# Interface mutations in a nanobody designed against a bacterial TPP-binding domain

The starting design is a 117-residue nanobody modelled against a strand, a loop and a helix of its target, a bacterial thiamine pyrophosphate (TPP) enzyme N-terminal TPP-binding domain-containing protein. All structures and binding outcomes here are computed, not measured.

Target sequence: MSVNWPETIFEHFKAADVRQVAYVPDAGHKRLIELCEADAEIHAVSLTTEEEGVAMMGGAWTGGQRGVLLLQSSGVGNCINMLSLQHECRMPIVMLVTMRGEWGEFNPWQVAMGKSTQEALESAGVYVYRADDPAAVPETVRAALDFGYNTSRMVAVLIGQRVIGTKNFNK

Starting design: QLQLVESGGGLVQAGGSLRLSCTASGSANTMGWFRQGPGKEREFVASILVIPGTTYYVDSVKGRFTISRDNAKNTLYLQMNSLKSEDTAVYYCAASKVFILDGYDHWGKGTRVTVSS

Predicted complex (target, then binder):
């Protein structure tokens, strides 16, 4: 019970008045998705492709609402063109990216995308934050929400693969 | 090539204060302080994400230590107040070219802090 980073992230979403959460289903975001779907004020939307989420976040901002996109690293490549367009429009987006391909992944295409994720996002103009320790995840997300929305920047938090499967951090 | 040079270590009595400085030869996106006590593993003390300036502390120093940065001088500080004997350690400045609170790839040589009772 001492580390509940998905619940703390959810508290940060509420404090930042996040009203829209778009996601492609992913086990690493499962608890956070459940919290967002249960909340009466957050509109949580399951997506078929990640680039739809980028467009949705731009639309939410234009309508005066804050949004967050939840995805895994393998989906970042699908977003690059739309992120580049949104960068030129100076629309904020906050992305939480569960990292794959860092610890013995069996799926070769996930390994390739995981290693290039930060570079791809940065080339599209995204500020990239990283957290590899469960204790650091909530504060990193809070920093990303504050920075992205208050300065109209695109921001991603890369949540390290060890965090996602990490009840065993202590062994 | 980023180089980090610490200063400000010394001998101080328990309850006293000390300010550590770390000058960086170039830009970094995260800077922090670590320490290593005698016979112990290096441990995290405090860090700052240069943008947007968010700070993070290990619980044992919260309320006693303050991390700050002078962007114009490219210098990181650690103000240490209410020092205890368990704060005795070599203090290392650390930096990353990535915005990360929990990972560093550039290190200084360290500055020794001794807290006497």
């Amino acid at each position: 019970m001492s580390v509940n980073w998905p619940e703390t992230i959810f508290e940060h979403f509420k404090a930042a008045d996040v009203r829209q959460v778009a996601y492609v289903p992913d086990a690493g975001h499962k608890r956070l998705i459940e919290l967002c779907e249960a909340d009466a004020e957050i509109h949580a939307v399951s997506l078929t492709t990640e680039e739809e989420g980028v467009a949705m976040m731009g639309g939410a901002w234009t309508g005066g609402q804050r949004g967050v996109l939840l995805l895994q690293s393998s989906g970042v490549g699908n977003c690059i063109n739309m992120l580049s367009l949104q960068h030129e429009c100076r629309m904020p987006i906050v992305m939480l990216v569960t990292m794959r391909g860092e610890w013995g992944e069996f799926n070769p295409w996930q390994v390739a995308m995981g290693k290039s994720t930060q570079e791809a996002l940065e080339s599209a103009g995204v500020y990239v934050y990283r957290a590899d320790d469960p204790a650091a995840v909530p504060e990193t997300v809070r920093a990303a929400l504050d920075f992205g929305y208050n300065t109209s920047r695109m921001v991603a938090v890369l949540i390290g693969q060890r965090v996602i499967g990490t009840k065993n951090f202590n062994k | 090539q980023l180089q980090l040079v610490e200063s400000g270590g010394g001998l101080v009595q328990a309850g006293g204060s000390l300010r550590l400085s770390c000058t960086a030869s170039g830009s970094a996106n995260t800077m922090g302080w670590f320490r290593q006590g005698p016979g112990k593993e290096r441990e995290f003390v405090a860090s700052i994400l240069v943008i947007p300036g968010t700070t993070y502390y290990v619980d044992s120093v919260k309320g006693r230590f303050t991390i700050s940065r002078d962007n114009a001088k490219n210098t990181l500080y650690l103000q240490m107040n209410s020092l205890k004997s368990e704060d005795t350690a070599v203090y290392y400045c650390a930096a990353s070219k990535v915005f990360i609170l929990d990972g560093y790839d550039h290190w200084g040589k360290g500055t020794r802090v001794t807290v006497s009772s």

Numbering is sequential along each chain and follows no antibody scheme. In and around the binder's CDR2 loop, L49 rests on target Y129, while I51 hydrogen-bonds to Y129 through its backbone and touches F147. Binder P52, T54 and Y56 line the target helix bearing E139, A143 and F147. In CDR3, F99 pairs with the backbone of target strand residue R130, I100 lies against R130, and D102 meets the target loop at D132 and D133. This design is the first running best.

## 1. L101T

Binder L101 rests against target E139. If it becomes threonine, the binder is predicted to bind worse, and the starting design stays. The mutant cannot be placed reliably on the target, so it is only an inference that the shorter, more polar side chain covers the helix less well.

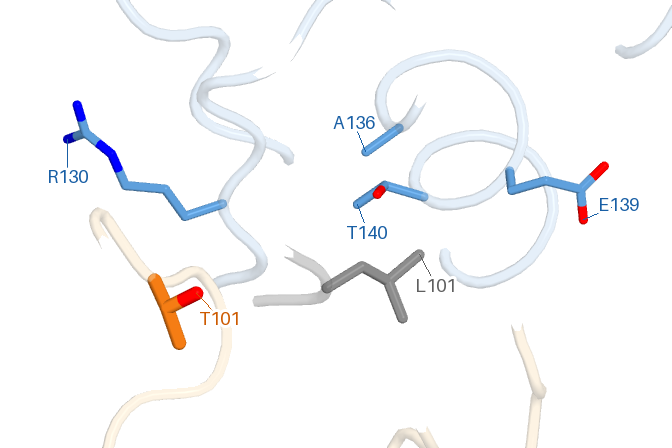
L101T is overlaid on the earlier pose, with the old side chain gray, the new one orange and target R130, A136, E139 and T140 blue. The close-ups each come from a single predicted structure, whose polar contacts are dashed; the text follows the consensus of the predictions, so the two can differ.

## 2. I51D/D102E

Binder I51 touches target F147, and binder D102 hydrogen-bonds to the backbone of target D132 and D133. I51D/D102E leaves the nanobody a weaker binder in the prediction, with no dependable pose. Aspartate may be poorly tolerated beside an aromatic ring, and the longer glutamate may overshoot the loop, but the two effects cannot be separated.

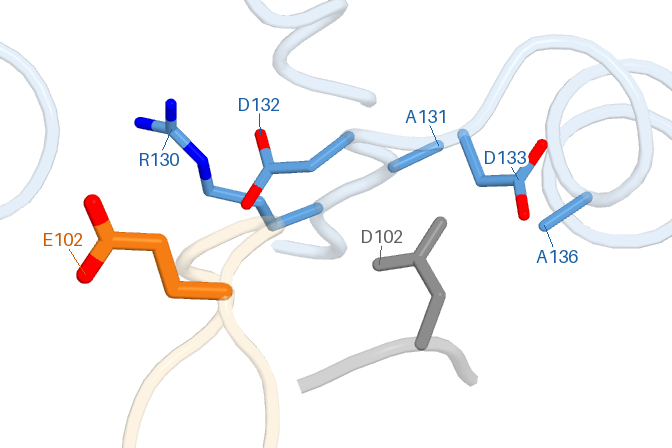
D102E is overlaid on the earlier pose beside target R130, A131, D132, D133 and A136.

## 3. Y56W/L101Y

Binder Y56 and L101 both lie against target E139, and Y56 also hydrogen-bonds to the backbone of target A135. The computed effect of Y56W/L101Y is unfavorable. No well-defined complex emerges, perhaps because one or both larger rings crowd the helix.

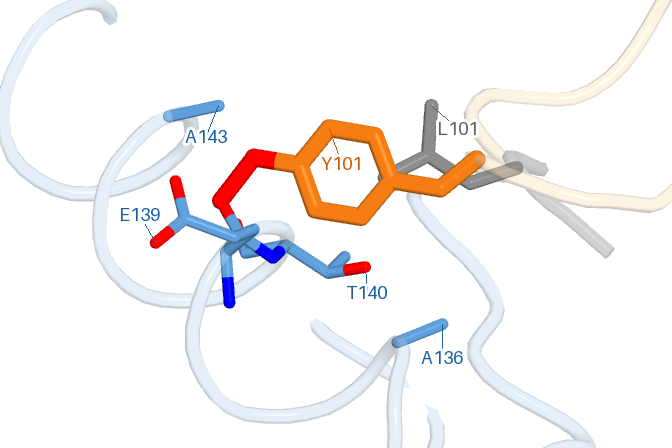
L101Y is shown with target A136, E139, T140 and A143.

## 4. L49F/V98L

Binder L49 sits on target Y129, while V98 only grazes target Q118 and R130. Compared with the running best, the predicted outcome for L49F/V98L is a large gain, and both mutations are carried forward.

F49 keeps Y129 and also reaches target T140 and A143, whereas L98 merely brushes Q118. Elsewhere, binder Y56 gains a hydrogen bond to the E139 backbone, and L101 eases away from E139. The phenyl ring plausibly fills the space between strand and helix better than leucine, although neither mutation is tested alone.

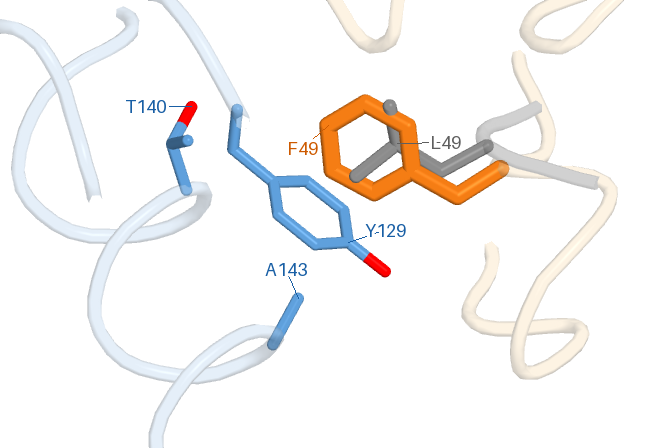
L49F is shown with target Y129, T140 and A143.

## 5. F99Q/D102W

Binder F99 covers target V128 and Y129 and pairs with the R130 backbone, while D102 nestles against target A131, D132, D133 and A136. If F99Q/D102W is made, the binder is expected to bind far worse. Its placement is uncertain. Glutamine offers the strand less nonpolar surface, and tryptophan cannot accept hydrogen bonds as aspartate does, so either could be responsible.

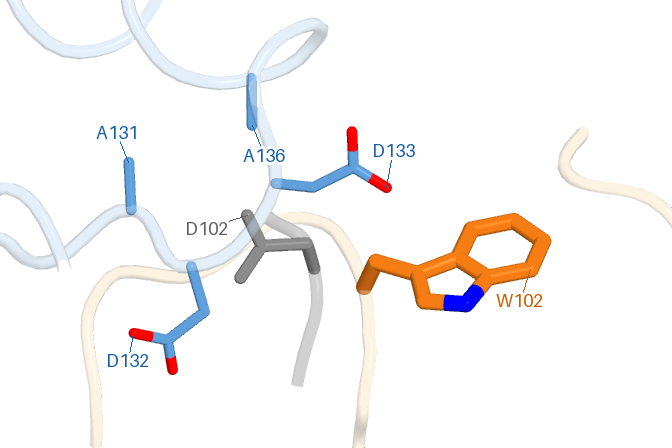
D102W is overlaid on the earlier pose beside target A131, D132, D133 and A136.

## 6. Y56P

Binder Y56 now leans on target E139 and hydrogen-bonds to its backbone. Y56P leaves predicted binding about equally good, and the running best keeps tyrosine. Proline still touches E139 but makes no such hydrogen bond, which suggests that the bond brings little net benefit.

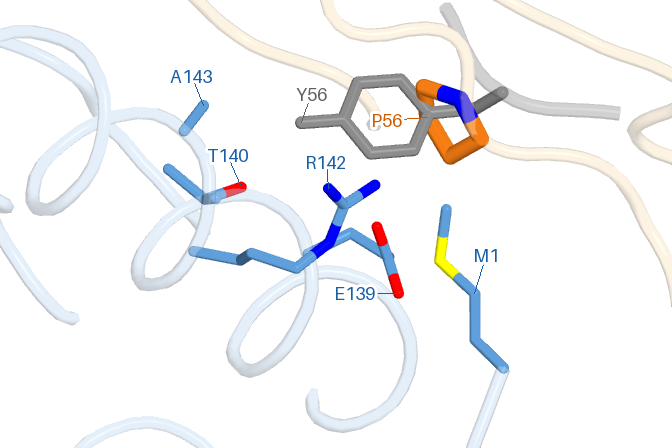
Y56P is shown with target M1, E139, T140, R142 and A143.

## 7. F99L/L101I

Binder F99 lies on target V128 and Y129, while L101 only skims target R130, A136, E139 and T140. The modelled effect of F99L/L101I is unfavorable. L99 retains both strand contacts and the backbone bond with R130, and I101 settles against A136, so the contacts do not explain the loss.

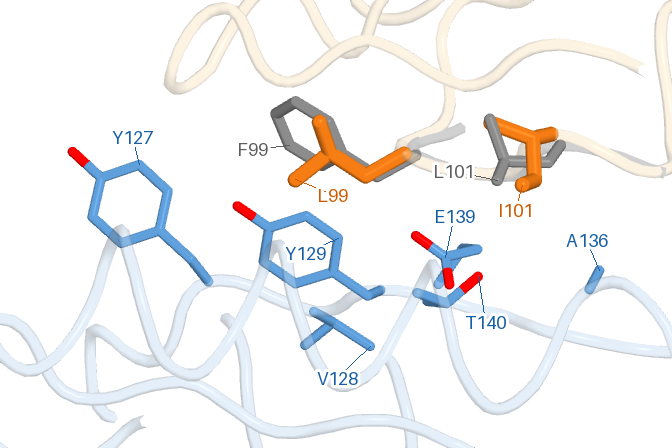
F99L/L101I is shown with target Y127, V128, Y129, A136, E139 and T140.

## 8. P52I

Binder P52 rests against target F147. Relative to the running best, the predicted outcome for P52I is a large loss. The mutant has no reliable binding mode. Because isoleucine is also nonpolar, the likely missing feature is proline's compact shape or its restraint on the loop backbone.

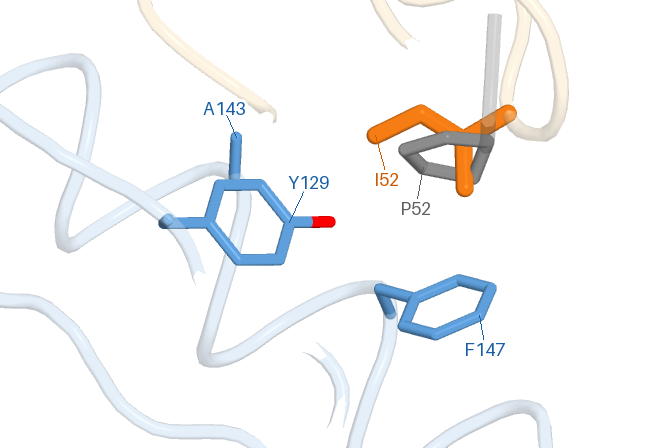
P52I is shown with target Y129, A143 and F147.

## 9. F49V/D102K

Binder F49 spans target Y129, T140 and A143, and D102 bonds to the target loop close to the like charge of D132. If F49V/D102K is made, the binder is predicted to bind far worse. No trustworthy pose results. Valine may be too short to replace the ring, and lysine, although opposite in charge to D132, cannot accept hydrogen bonds from the backbone.

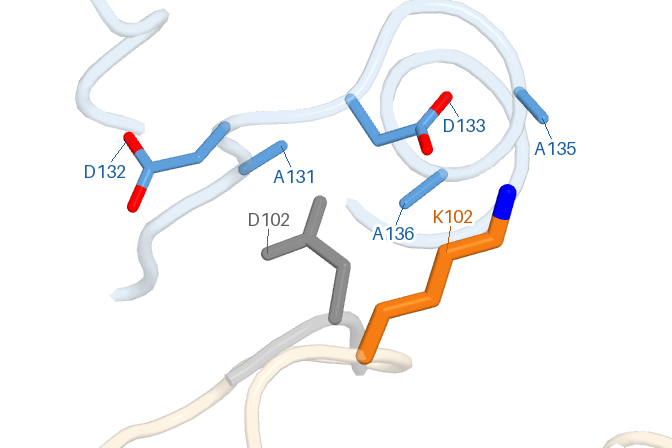
D102K is overlaid on the earlier pose beside target A131, D132, D133, A135 and A136.

## 10. L101I/D102H

Binder L101 makes only glancing contacts, while D102 engages the backbone of target D132 and D133. L101I/D102H leaves the nanobody a much weaker binder in the prediction, and its position is unresolved. Histidine may fit the loop poorly, but L101I also appears in mutant 7 and could share the blame.

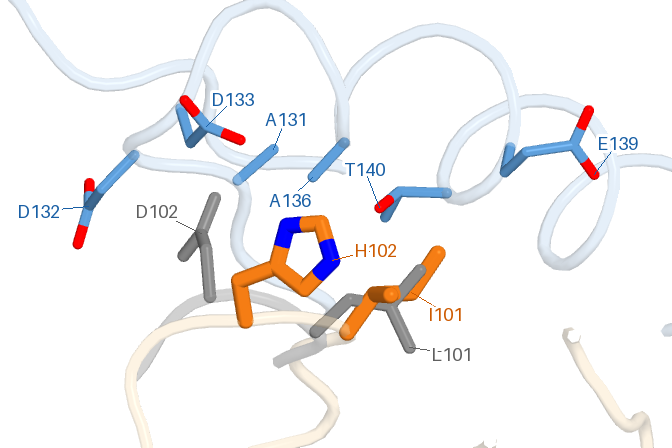
L101I/D102H is shown with target A131, D132, D133, A136, E139 and T140.

## 11. Y56F

Binder Y56 touches target E139 and bonds to its backbone, and Y56F removes only the hydroxyl. The computed effect is strongly favorable, and this mutant becomes the running best.

F56 lies against both E139 and A143, while binder F49 gives up target T140 and A143. A plain phenyl ring probably settles more easily onto the nonpolar surface around A143, with no hydroxyl to strip of water. This agrees with the hint from Y56P that the hydrogen bond is dispensable.

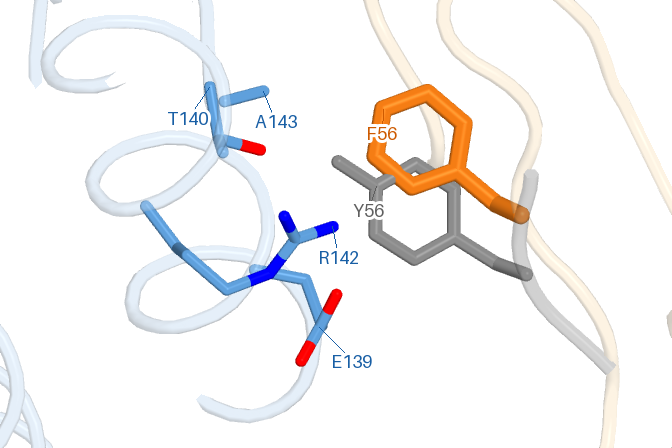
Y56F is shown with target E139, T140, R142 and A143.

## 12. P52L

Binder P52 still sits against target F147. Against the new running best, the expected outcome for P52L is a large loss. Leucine touches target Y129 as well as F147, but neighboring binder I51 loses its backbone hydrogen bond to Y129. Proline therefore seems to hold the loop in a shape that permits this bond.

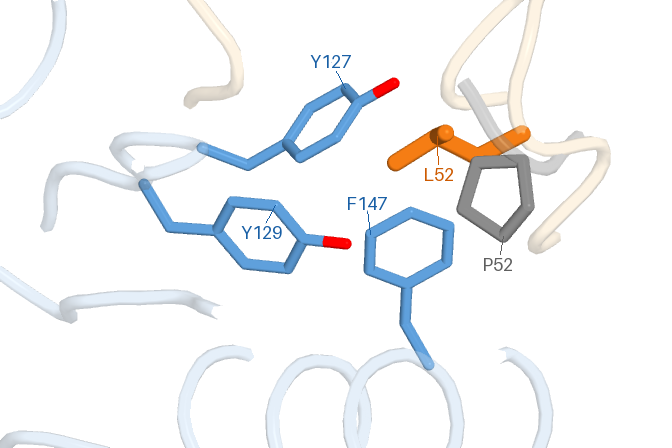
P52L is shown with target Y127, Y129 and F147.

## 13. L98Y/D102S

Binder L98 brushes target Q118, and D102 is hydrogen-bonded into the target loop. If L98Y/D102S is made, the binder is predicted to bind worse.

Y98 makes fuller contact with Q118 and reaches target R130, but S102 only grazes D133, and binder F99 slips off target V128. The lost loop bonds plausibly outweigh the added packing, although the mutations are not tested separately.

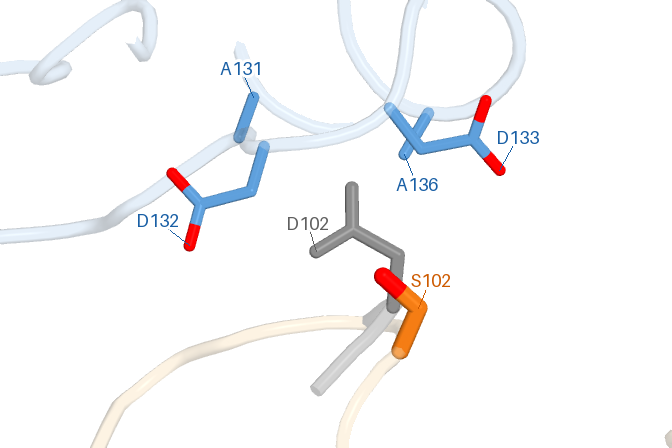
D102S is shown with target A131, D132, D133 and A136.

## 14. P52F/T54I

Binder P52 contacts target F147, and T54 scarcely reaches target A143. P52F/T54I leaves the nanobody a far weaker binder as modelled, with no convincing placement. The result fits the earlier proline replacements and may again reflect an altered loop, but the share due to T54I is unknown.

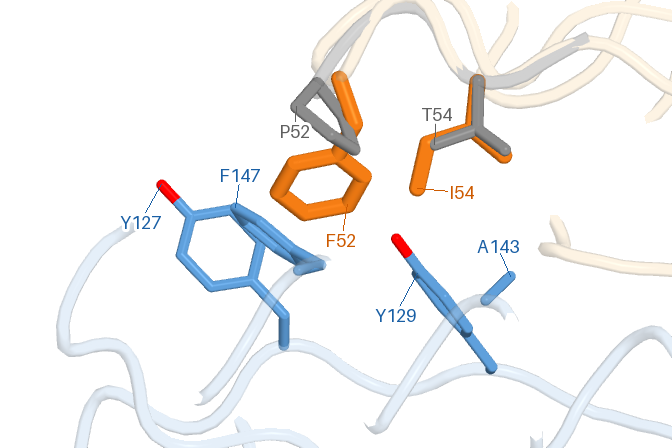
P52F/T54I is overlaid on the earlier pose beside target Y127, Y129, A143 and F147.

## 15. P52A/F99L

Binder P52 meets target F147, and F99 covers target V128 and Y129. The predicted effect of P52A/F99L is unfavorable. Both new residues keep those contacts, and binder F49 regains target A143, but the I51 backbone bond to Y129 disappears again. Its loss with both alanine and leucine at position 52 points to loop geometry more than size, though F99L may also contribute.

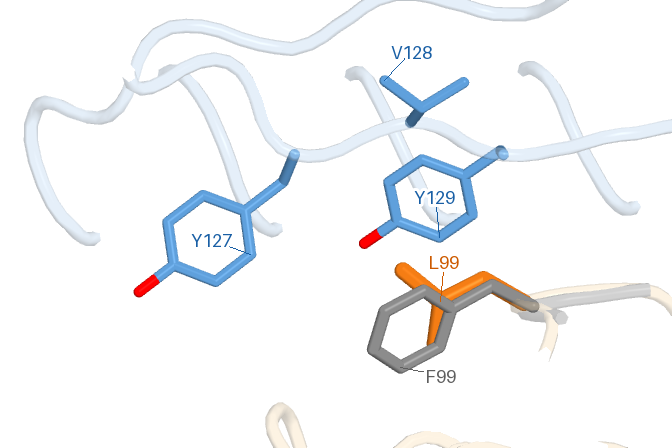
F99L is shown with target Y127, V128 and Y129.

## 16. F56Y/I100T

Binder F56 rests on target E139 and A143, and I100 on target R130. Compared with the running best, the computed outcome for F56Y/I100T is a large loss.

Y56 keeps E139 but loses A143, while T100 stays against R130 and adds a hydrogen bond to its backbone. Binder F49 regains target T140 and A143, and F99 reaches target Y127. Reversing Y56F probably explains much of the loss despite these added contacts, and the effect of I100T alone is unknown.

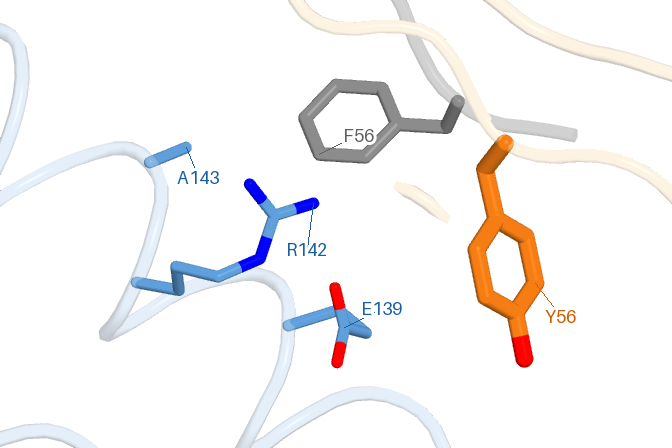
F56Y is shown with target E139, R142 and A143.

## The best design and what the target favors

The best design overall is mutant 11, which carries L49F/Y56F/V98L. It is predicted to bind far better than the start, and its interface is modelled with confidence.

Final design: QLQLVESGGGLVQAGGSLRLSCTASGSANTMGWFRQGPGKEREFVASIFVIPGTTFYVDSVKGRFTISRDNAKNTLYLQMNSLKSEDTAVYYCAASKLFILDGYDHWGKGTRVTVSS

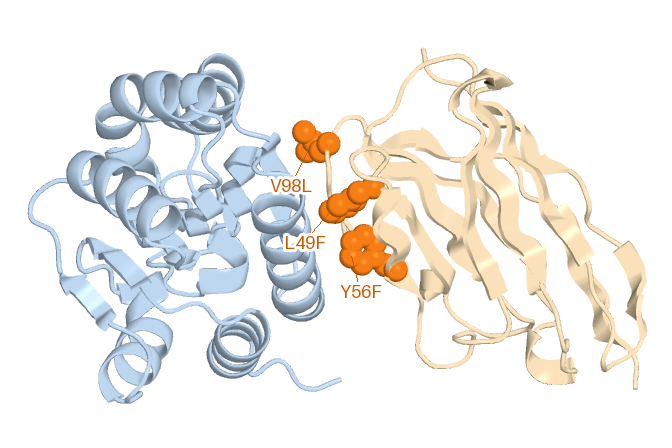
The final complex is shown with the target pale blue, the binder pale orange and the side chains that differ from the start as orange spheres.

The predictions favor a binder that combines nonpolar packing with hydrogen bonds involving the backbone. The clearest preferences, each supported by single mutations, are phenylalanine at binder position 56, against target E139 and A143, and proline at 52, against target F147. That proline appears to support the backbone bond from I51 to target Y129, while the I51 side chain lies on target Y127 and F147.

Evidence from paired mutations is less direct. It favors phenylalanine at 49, over target Y129, together with leucine at 98. It also favors phenylalanine at 99, along the target strand from V128 to R130, and aspartate at 102, bonded to the backbone of target D132 and D133 despite the nearby negative charge. I100 and L101 are reasonable to keep, since no mutant that alters them is predicted to improve binding.

The predictions argue against replacing P52, restoring the hydroxyl at 56, or exchanging D102 on grounds of charge alone. Added contacts are a poor guide when they come at the cost of the existing hydrogen bonds to the target's strand or loop.